# Shaping a minibinder against a Franean1_4349 family RiPP

The binder covered a largely helical surface on a Franean1_4349 family RiPP from a Herpetosiphonaceae bacterium, where a nonpolar stretch was bordered by charged side chains. The 93-residue starting design laid its second helix along that stretch, with part of its sheet alongside. All structures and binding outcomes here came from computational prediction, with nothing measured at the bench.

Target sequence: MNPDVERLIGRAVSDKAFRDALINDPKDTIRSSGLTLTEDEITKVVDAVARVKKDNKDEAIEAAAAGYWF

Starting binder: DIEKEIDKIISRLFNEFGVELEKSDEDYEYEFDINGKEFRWRFIPKNGDLIEAEFTSENGPKYTYEIDKKDLKEELKETFKLILFLLLAFYSQ

Computed backbone of the complex, before any changes:
Amino acid sequence: MNPDVERLIGRAVSDKAFRDALINDPKDTIRSSGLTLTEDEITKVVDAVARVKKDNKDEAIEAAAAGYWF
Amino acid sequence: DIEKEIDKIISRLFNEFGVELEKSDEDYEYEFDINGKEFRWRFIPKNGDLIEAEFTSENGPKYTYEIDKKDLKEELKETFKLILFLLLAFYSQ
């Protein structure tokens, strides 16, 4: 495992500003971070962030639907 | 009781996303594995409104941070989703 991937995961856990930036724009955040990831590793982060965003969107839709009926 | 609140939130998150968790004998320490790599997520209530959180991977570095009690549910949910999807991306297959 590339140590900088582990560092990215740890910063995403422990640093809210980094986490928020990573979710908002993962490529720019990684490239500005001082961490060295390969293009394949960057793609994995982008895909993981996209999955987070989709899950957040689906949750908001479900909450709105539940509140609408009450 | 903050300790029961942490257990409730963590149990819901792991159940919602289908990740088996193992609570250790130590206070508020949760263990799980992704493709054979073990991870720990530990929470230590502090005085006032702070909870110290600790995230470690097997043979990897330890990360310590703080969660404000008023933001507990949303902070745990946000960090868990991101951690889980990152771990699946890098440690699956």

Each mutant was built on the best design so far, the incumbent, and compared with it. Replacements always refer to the binder.

## The second helix and the neighbouring sheet

The first mutant combined F85->W and F90->R in the second helix and scored far below the starting design. W85 kept the phenylalanine's contacts with target A48, R51 and V52 and added a hydrogen bond to D55, but binder K81 lost its salt bridge to that aspartate. R90 left target E41, K44 and V45, touching only M1 and V5. Either replacement could have been responsible.

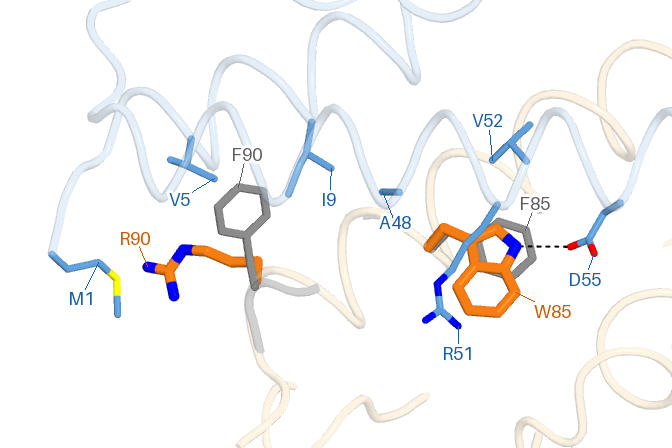
F85->W and F90->R near target V5, R51 and D55, with old side chains gray, new ones orange and target residues blue. These views use one predicted model apiece and draw its polar contacts as dashes; the discussion ignores those that don't recur across predictions.

L82->A, midway along that helix, was expected to hurt badly. The leucine had reached target A12, R19, I23 and V52, whereas alanine touched only A12, and the binder shifted position. The leucine's bulk probably seated the helix between these separate parts of the target.

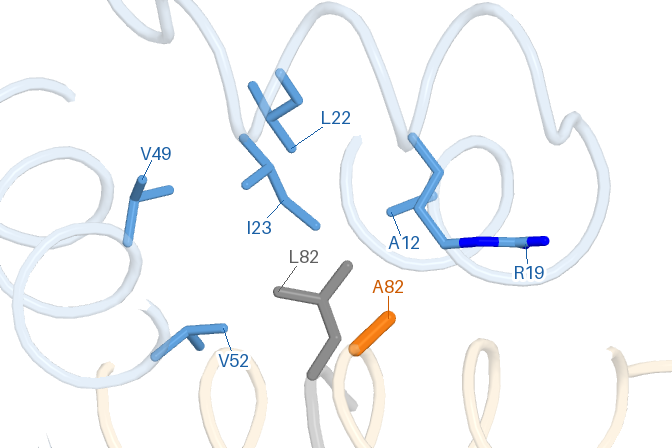
L82->A among target A12, R19, I23 and V52.

Y63->I, in the fourth strand, scored about level with the incumbent. Isoleucine gave up the hydrogen bond to the backbone of target E6, stayed against G10 and picked up V13. The added nonpolar contact may have offset the lost bond.

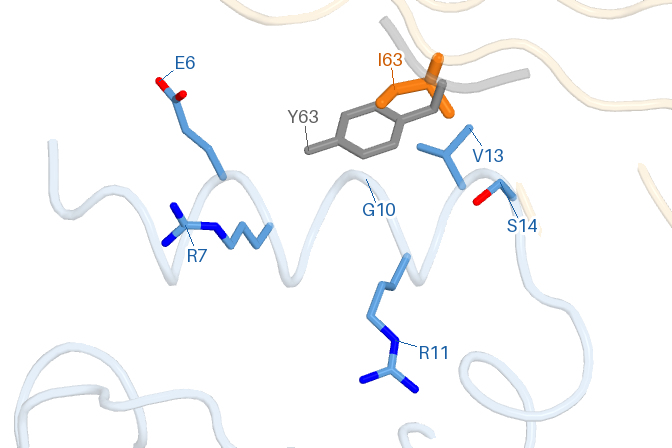
Y63->I beside target E6, G10 and V13.

F90->N also made little predicted difference. Asparagine kept target V5 but let go of E41, K44 and V45. Extensive as the ring's contacts looked, they appeared dispensable. The starting design remained the incumbent.

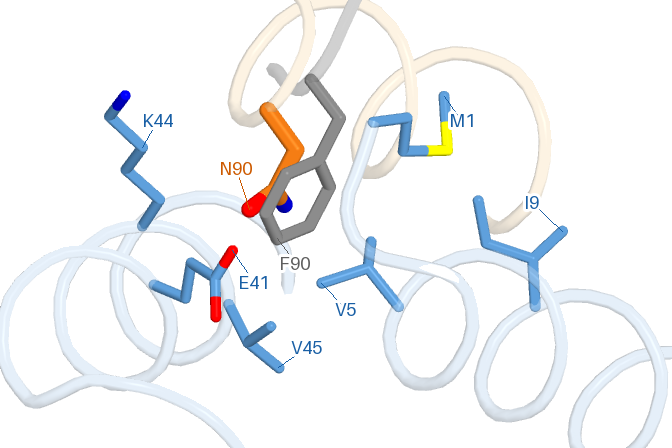
F90->N near target V5, E41, K44 and V45.

## Around target V13, R19 and E6

E16->R in the first helix, together with Y65->T in the fourth strand, scored above the incumbent, and both were carried forward. The glutamate had had no lasting target contact, while arginine formed a salt bridge with target D55. The smaller T65 only grazed target V13 and S14, where tyrosine had rested, and binder W41 and Y63 now met V13. Charge pairing and repacking were both plausible sources of the gain.

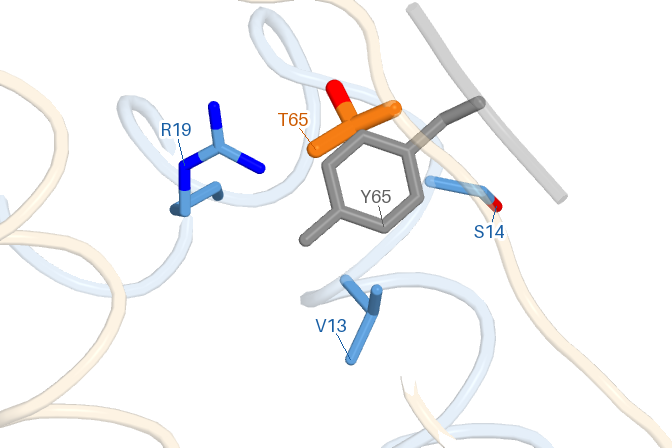
Y65->T beside target V13, S14 and R19.

T79->W, in the second helix, was expected to hurt. Tryptophan stayed against target R19 and traded threonine's hydrogen bond to it for one to the backbone of V13. Elsewhere, binder W41 lost target V13, and binder L86 lost target I9. The large ring may have disturbed the surrounding packing.

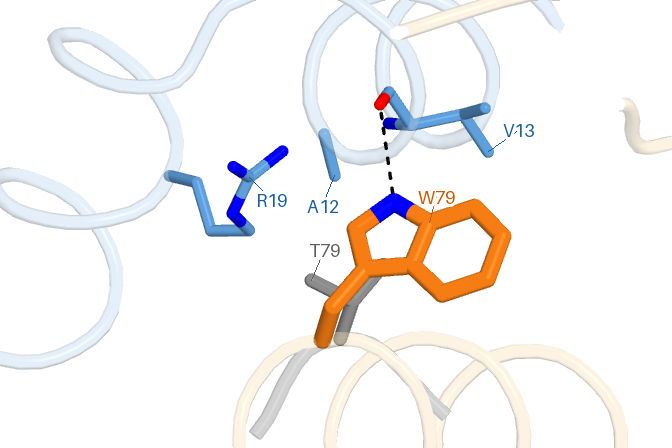
T79->W near target A12, V13 and R19.

Pairing E58->V with T79->I gave a mutant that scored above the incumbent and succeeded it. Loop position 58 had no persistent target contact either way. I79 lay against target R19 without threonine's hydrogen bond. A compact hydrophobe may have suited the arginine's aliphatic stem, but the contacts did not clearly explain the gain or apportion it.

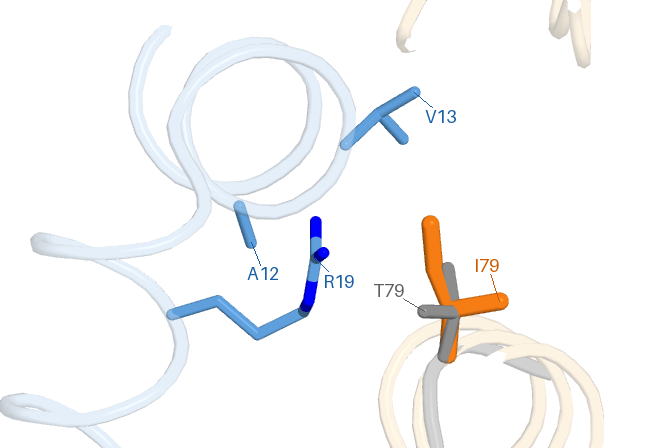
T79->I near target A12, V13 and R19.

P61->N, in the fourth strand, was expected to help and was kept. Proline had only brushed target E6. Asparagine hydrogen-bonded to it, and binder S57, N59 and Y63 gained hydrogen bonds to it too. Unlike proline, asparagine can donate such bonds, and it seemed to organize a polar cluster around the glutamate.

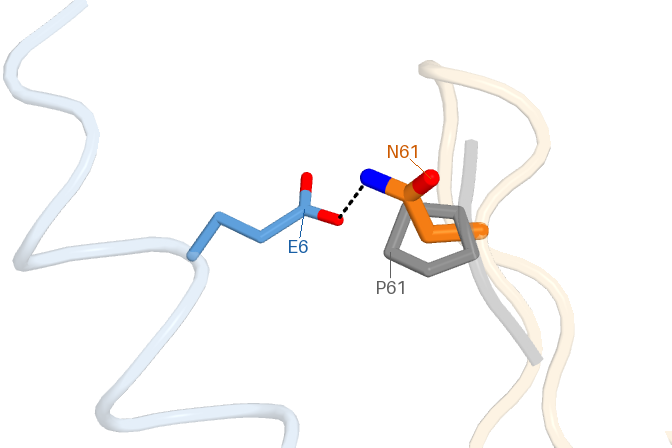
P61->N next to target E6.

## The helix face toward target A48 and D55

K77->M with F85->Y scored below the incumbent. Methionine could not maintain the lysine's salt bridge with target E59. Y85 retained the ring's packing and hydrogen-bonded to target D55, but binder K81 lost its salt bridge there, as it had alongside W85. A polar ring might have competed for the aspartate, though the lost charge was an equally reasonable suspect.

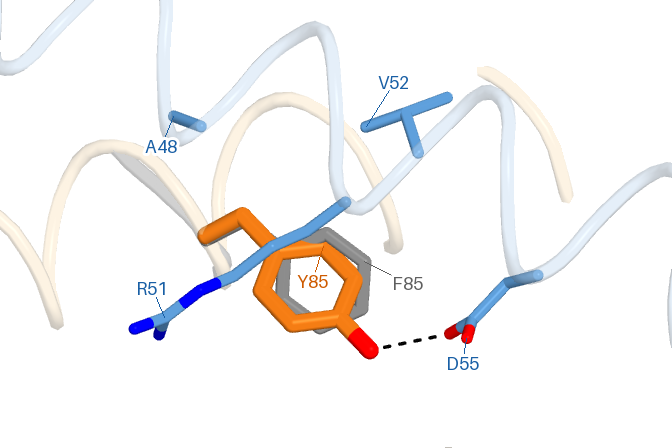
F85->Y beside target A48, R51, V52 and D55.

The combination of E78->T and F85->Y was expected to hurt as well. Threonine removed a negative charge near target D20 but largely gave up the packing on I23. Y85 reached target D55 without a hydrogen bond, and binder F17 lost contact with that residue. Any relief of repulsion was apparently outweighed.

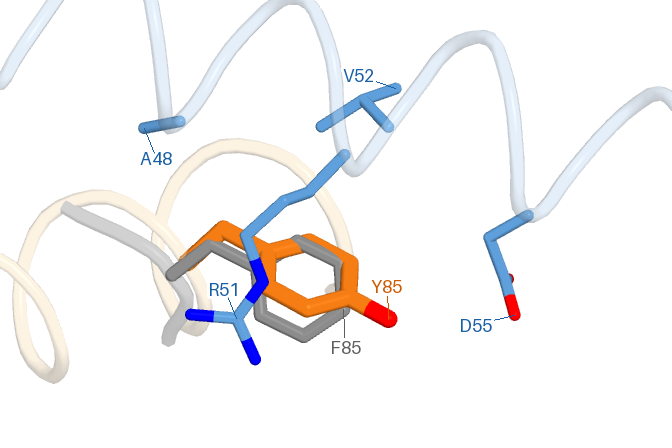
F85->Y with target A48, R51, V52 and D55.

When F85->Y was joined by F90->L, the mutant again scored below the incumbent. Leucine touched the same target residues as phenylalanine, while Y85 hydrogen-bonded to target D55 and binder F17 again came away from it. Repeated losses with different partners cast suspicion on the tyrosine, although it was never tested alone.

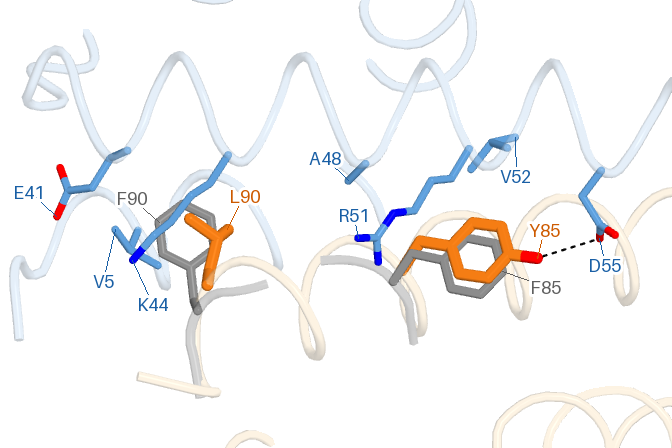
F85->Y and F90->L along target V5, K44, A48 and D55.

K81->R plus L87->F scored far below the incumbent. Arginine preserved the lysine's links to target D55, N56 and E59, and phenylalanine still met I9. However, binder I83 lost target I9 and A12, and binder W41 lost target V13. One or both larger side chains may have wedged the nonpolar surfaces apart.

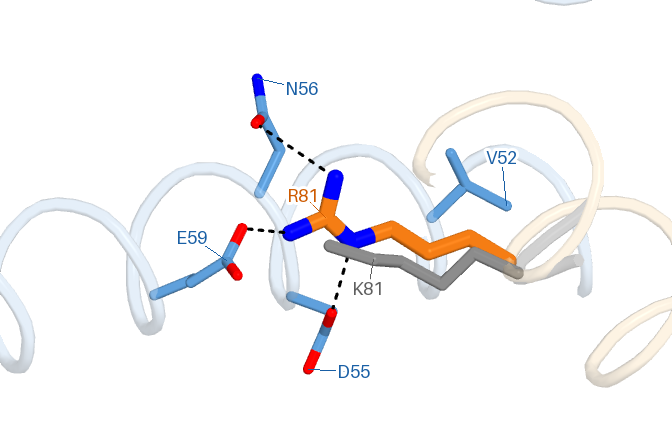
K81->R among target V52, D55, N56 and E59.

A89->L left the score essentially unchanged and was not adopted. Leucine extended the alanine's contact with target K44 to D47, A48 and R51, while binder L87 lost target I9. Covering more of this mostly charged edge brought no evident benefit.

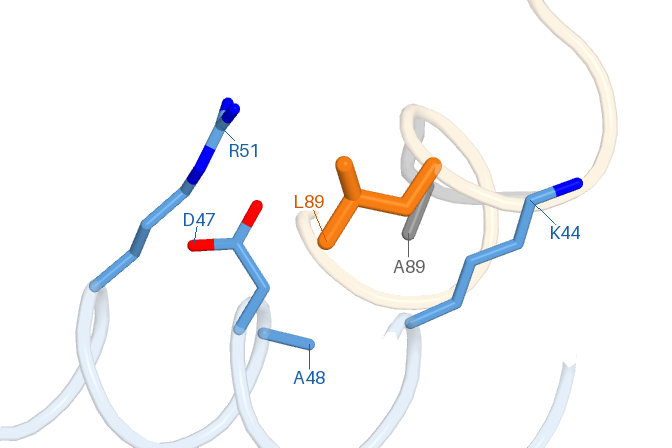
A89->L against target K44, D47, A48 and R51.

## Loops and charged side chains

N59->T in a loop and T64->P in the fourth strand together scored on a par with the incumbent, which stayed. Threonine reproduced the asparagine's hydrogen bond and packing with target E6, suggesting that either small donor would serve. Position 64 went from a glancing contact to a backbone hydrogen bond with target S14, without a net gain.

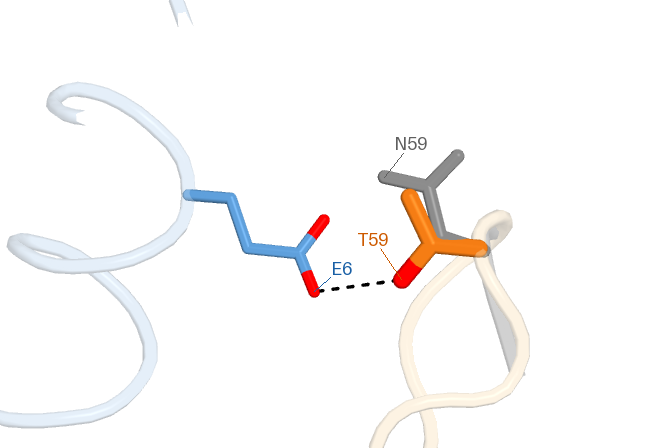
N59->T next to target E6.

The mutant carrying K81->S and F90->L fell below the incumbent. Serine was too short and uncharged to keep the salt bridges with target D55 and E59, and the hydrogen bond to N56 also disappeared. L90 preserved the ring's contacts, though binder L86 lost target L8 and A48. Since position 90 had earlier tolerated asparagine, losing the lysine was the likelier cause.

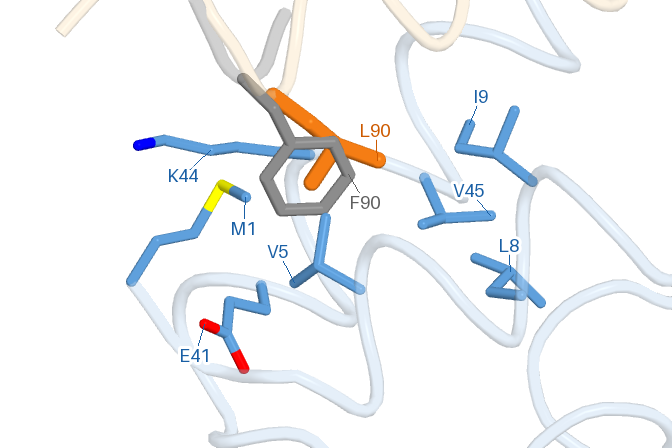
F90->L near target V5, E41, K44 and V45.

E75->K with I79->E, both in the second helix, was expected to hurt. The reversal at position 75 broke salt bridges with target K16 and R19 and put a positive charge near R19. E79 made its own bridge to that arginine but sat close to the acidic target D20. The new pairing apparently could not compensate.

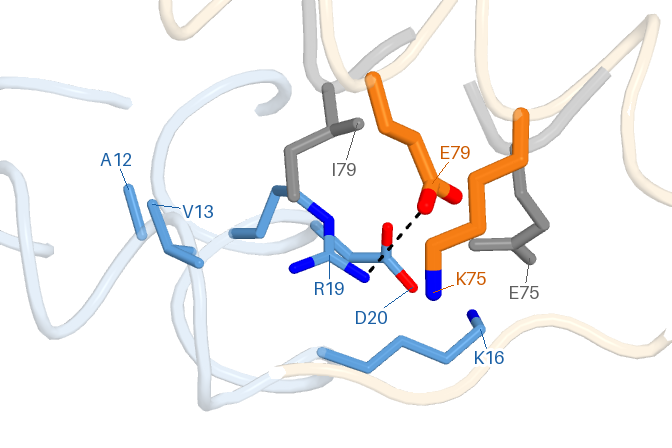
E75->K and I79->E near target K16, R19 and D20.

D1->S scored much like the incumbent and was not retained. Neither side chain at the binder's N-terminus held any contact with the target, and a new salt bridge between binder R16 and target E59 brought no visible benefit.

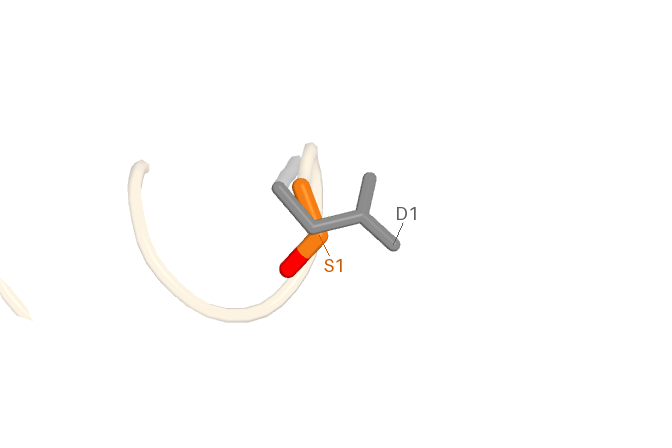
D1->S, with no target residue close enough to draw.

## What the target wanted

The best design was the P61->N mutant, which also carried E16->R, E58->V, Y65->T and T79->I. It scored far above the start, with a confidently predicted interface.

Final binder: DIEKEIDKIISRLFNRFGVELEKSDEDYEYEFDINGKEFRWRFIPKNGDLIEAEFTSVNGNKYTTEIDKKDLKEELKEIFKLILFLLLAFYSQ

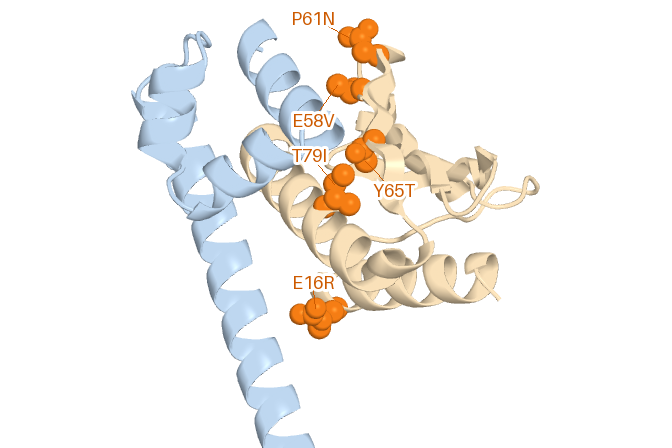
The final complex, with the target pale blue, the binder pale orange and side chains differing from the start as orange spheres.

The predictions favored a hydrophobic second helix, with binder L82 reaching target R19, I23 and V52, and binder I83, F85, L86 and L87 covering the stretch from target I9 and V13 to A48. Position 82 had the clearest need for bulk. Position 79 did best with a compact hydrophobe, though isoleucine was never tested alone.

Around that core, the predictions favored hydrogen-bond donors facing target E6, especially binder N61. They also favored complementary charges, judging from paired replacements: binder R16, K77 and K81 toward target D55 and E59, and binder E75 toward target K16 and R19. Binder positions 63, 89 and 90 allowed some latitude.

The changes to avoid were alanine at 82 and tryptophan at 79. Less certainly, the predictions disfavored larger or polar rings at 85, enlarging 81 and 87 together, and removing the paired charges. New contacts often failed to improve predicted binding when established ones were lost elsewhere.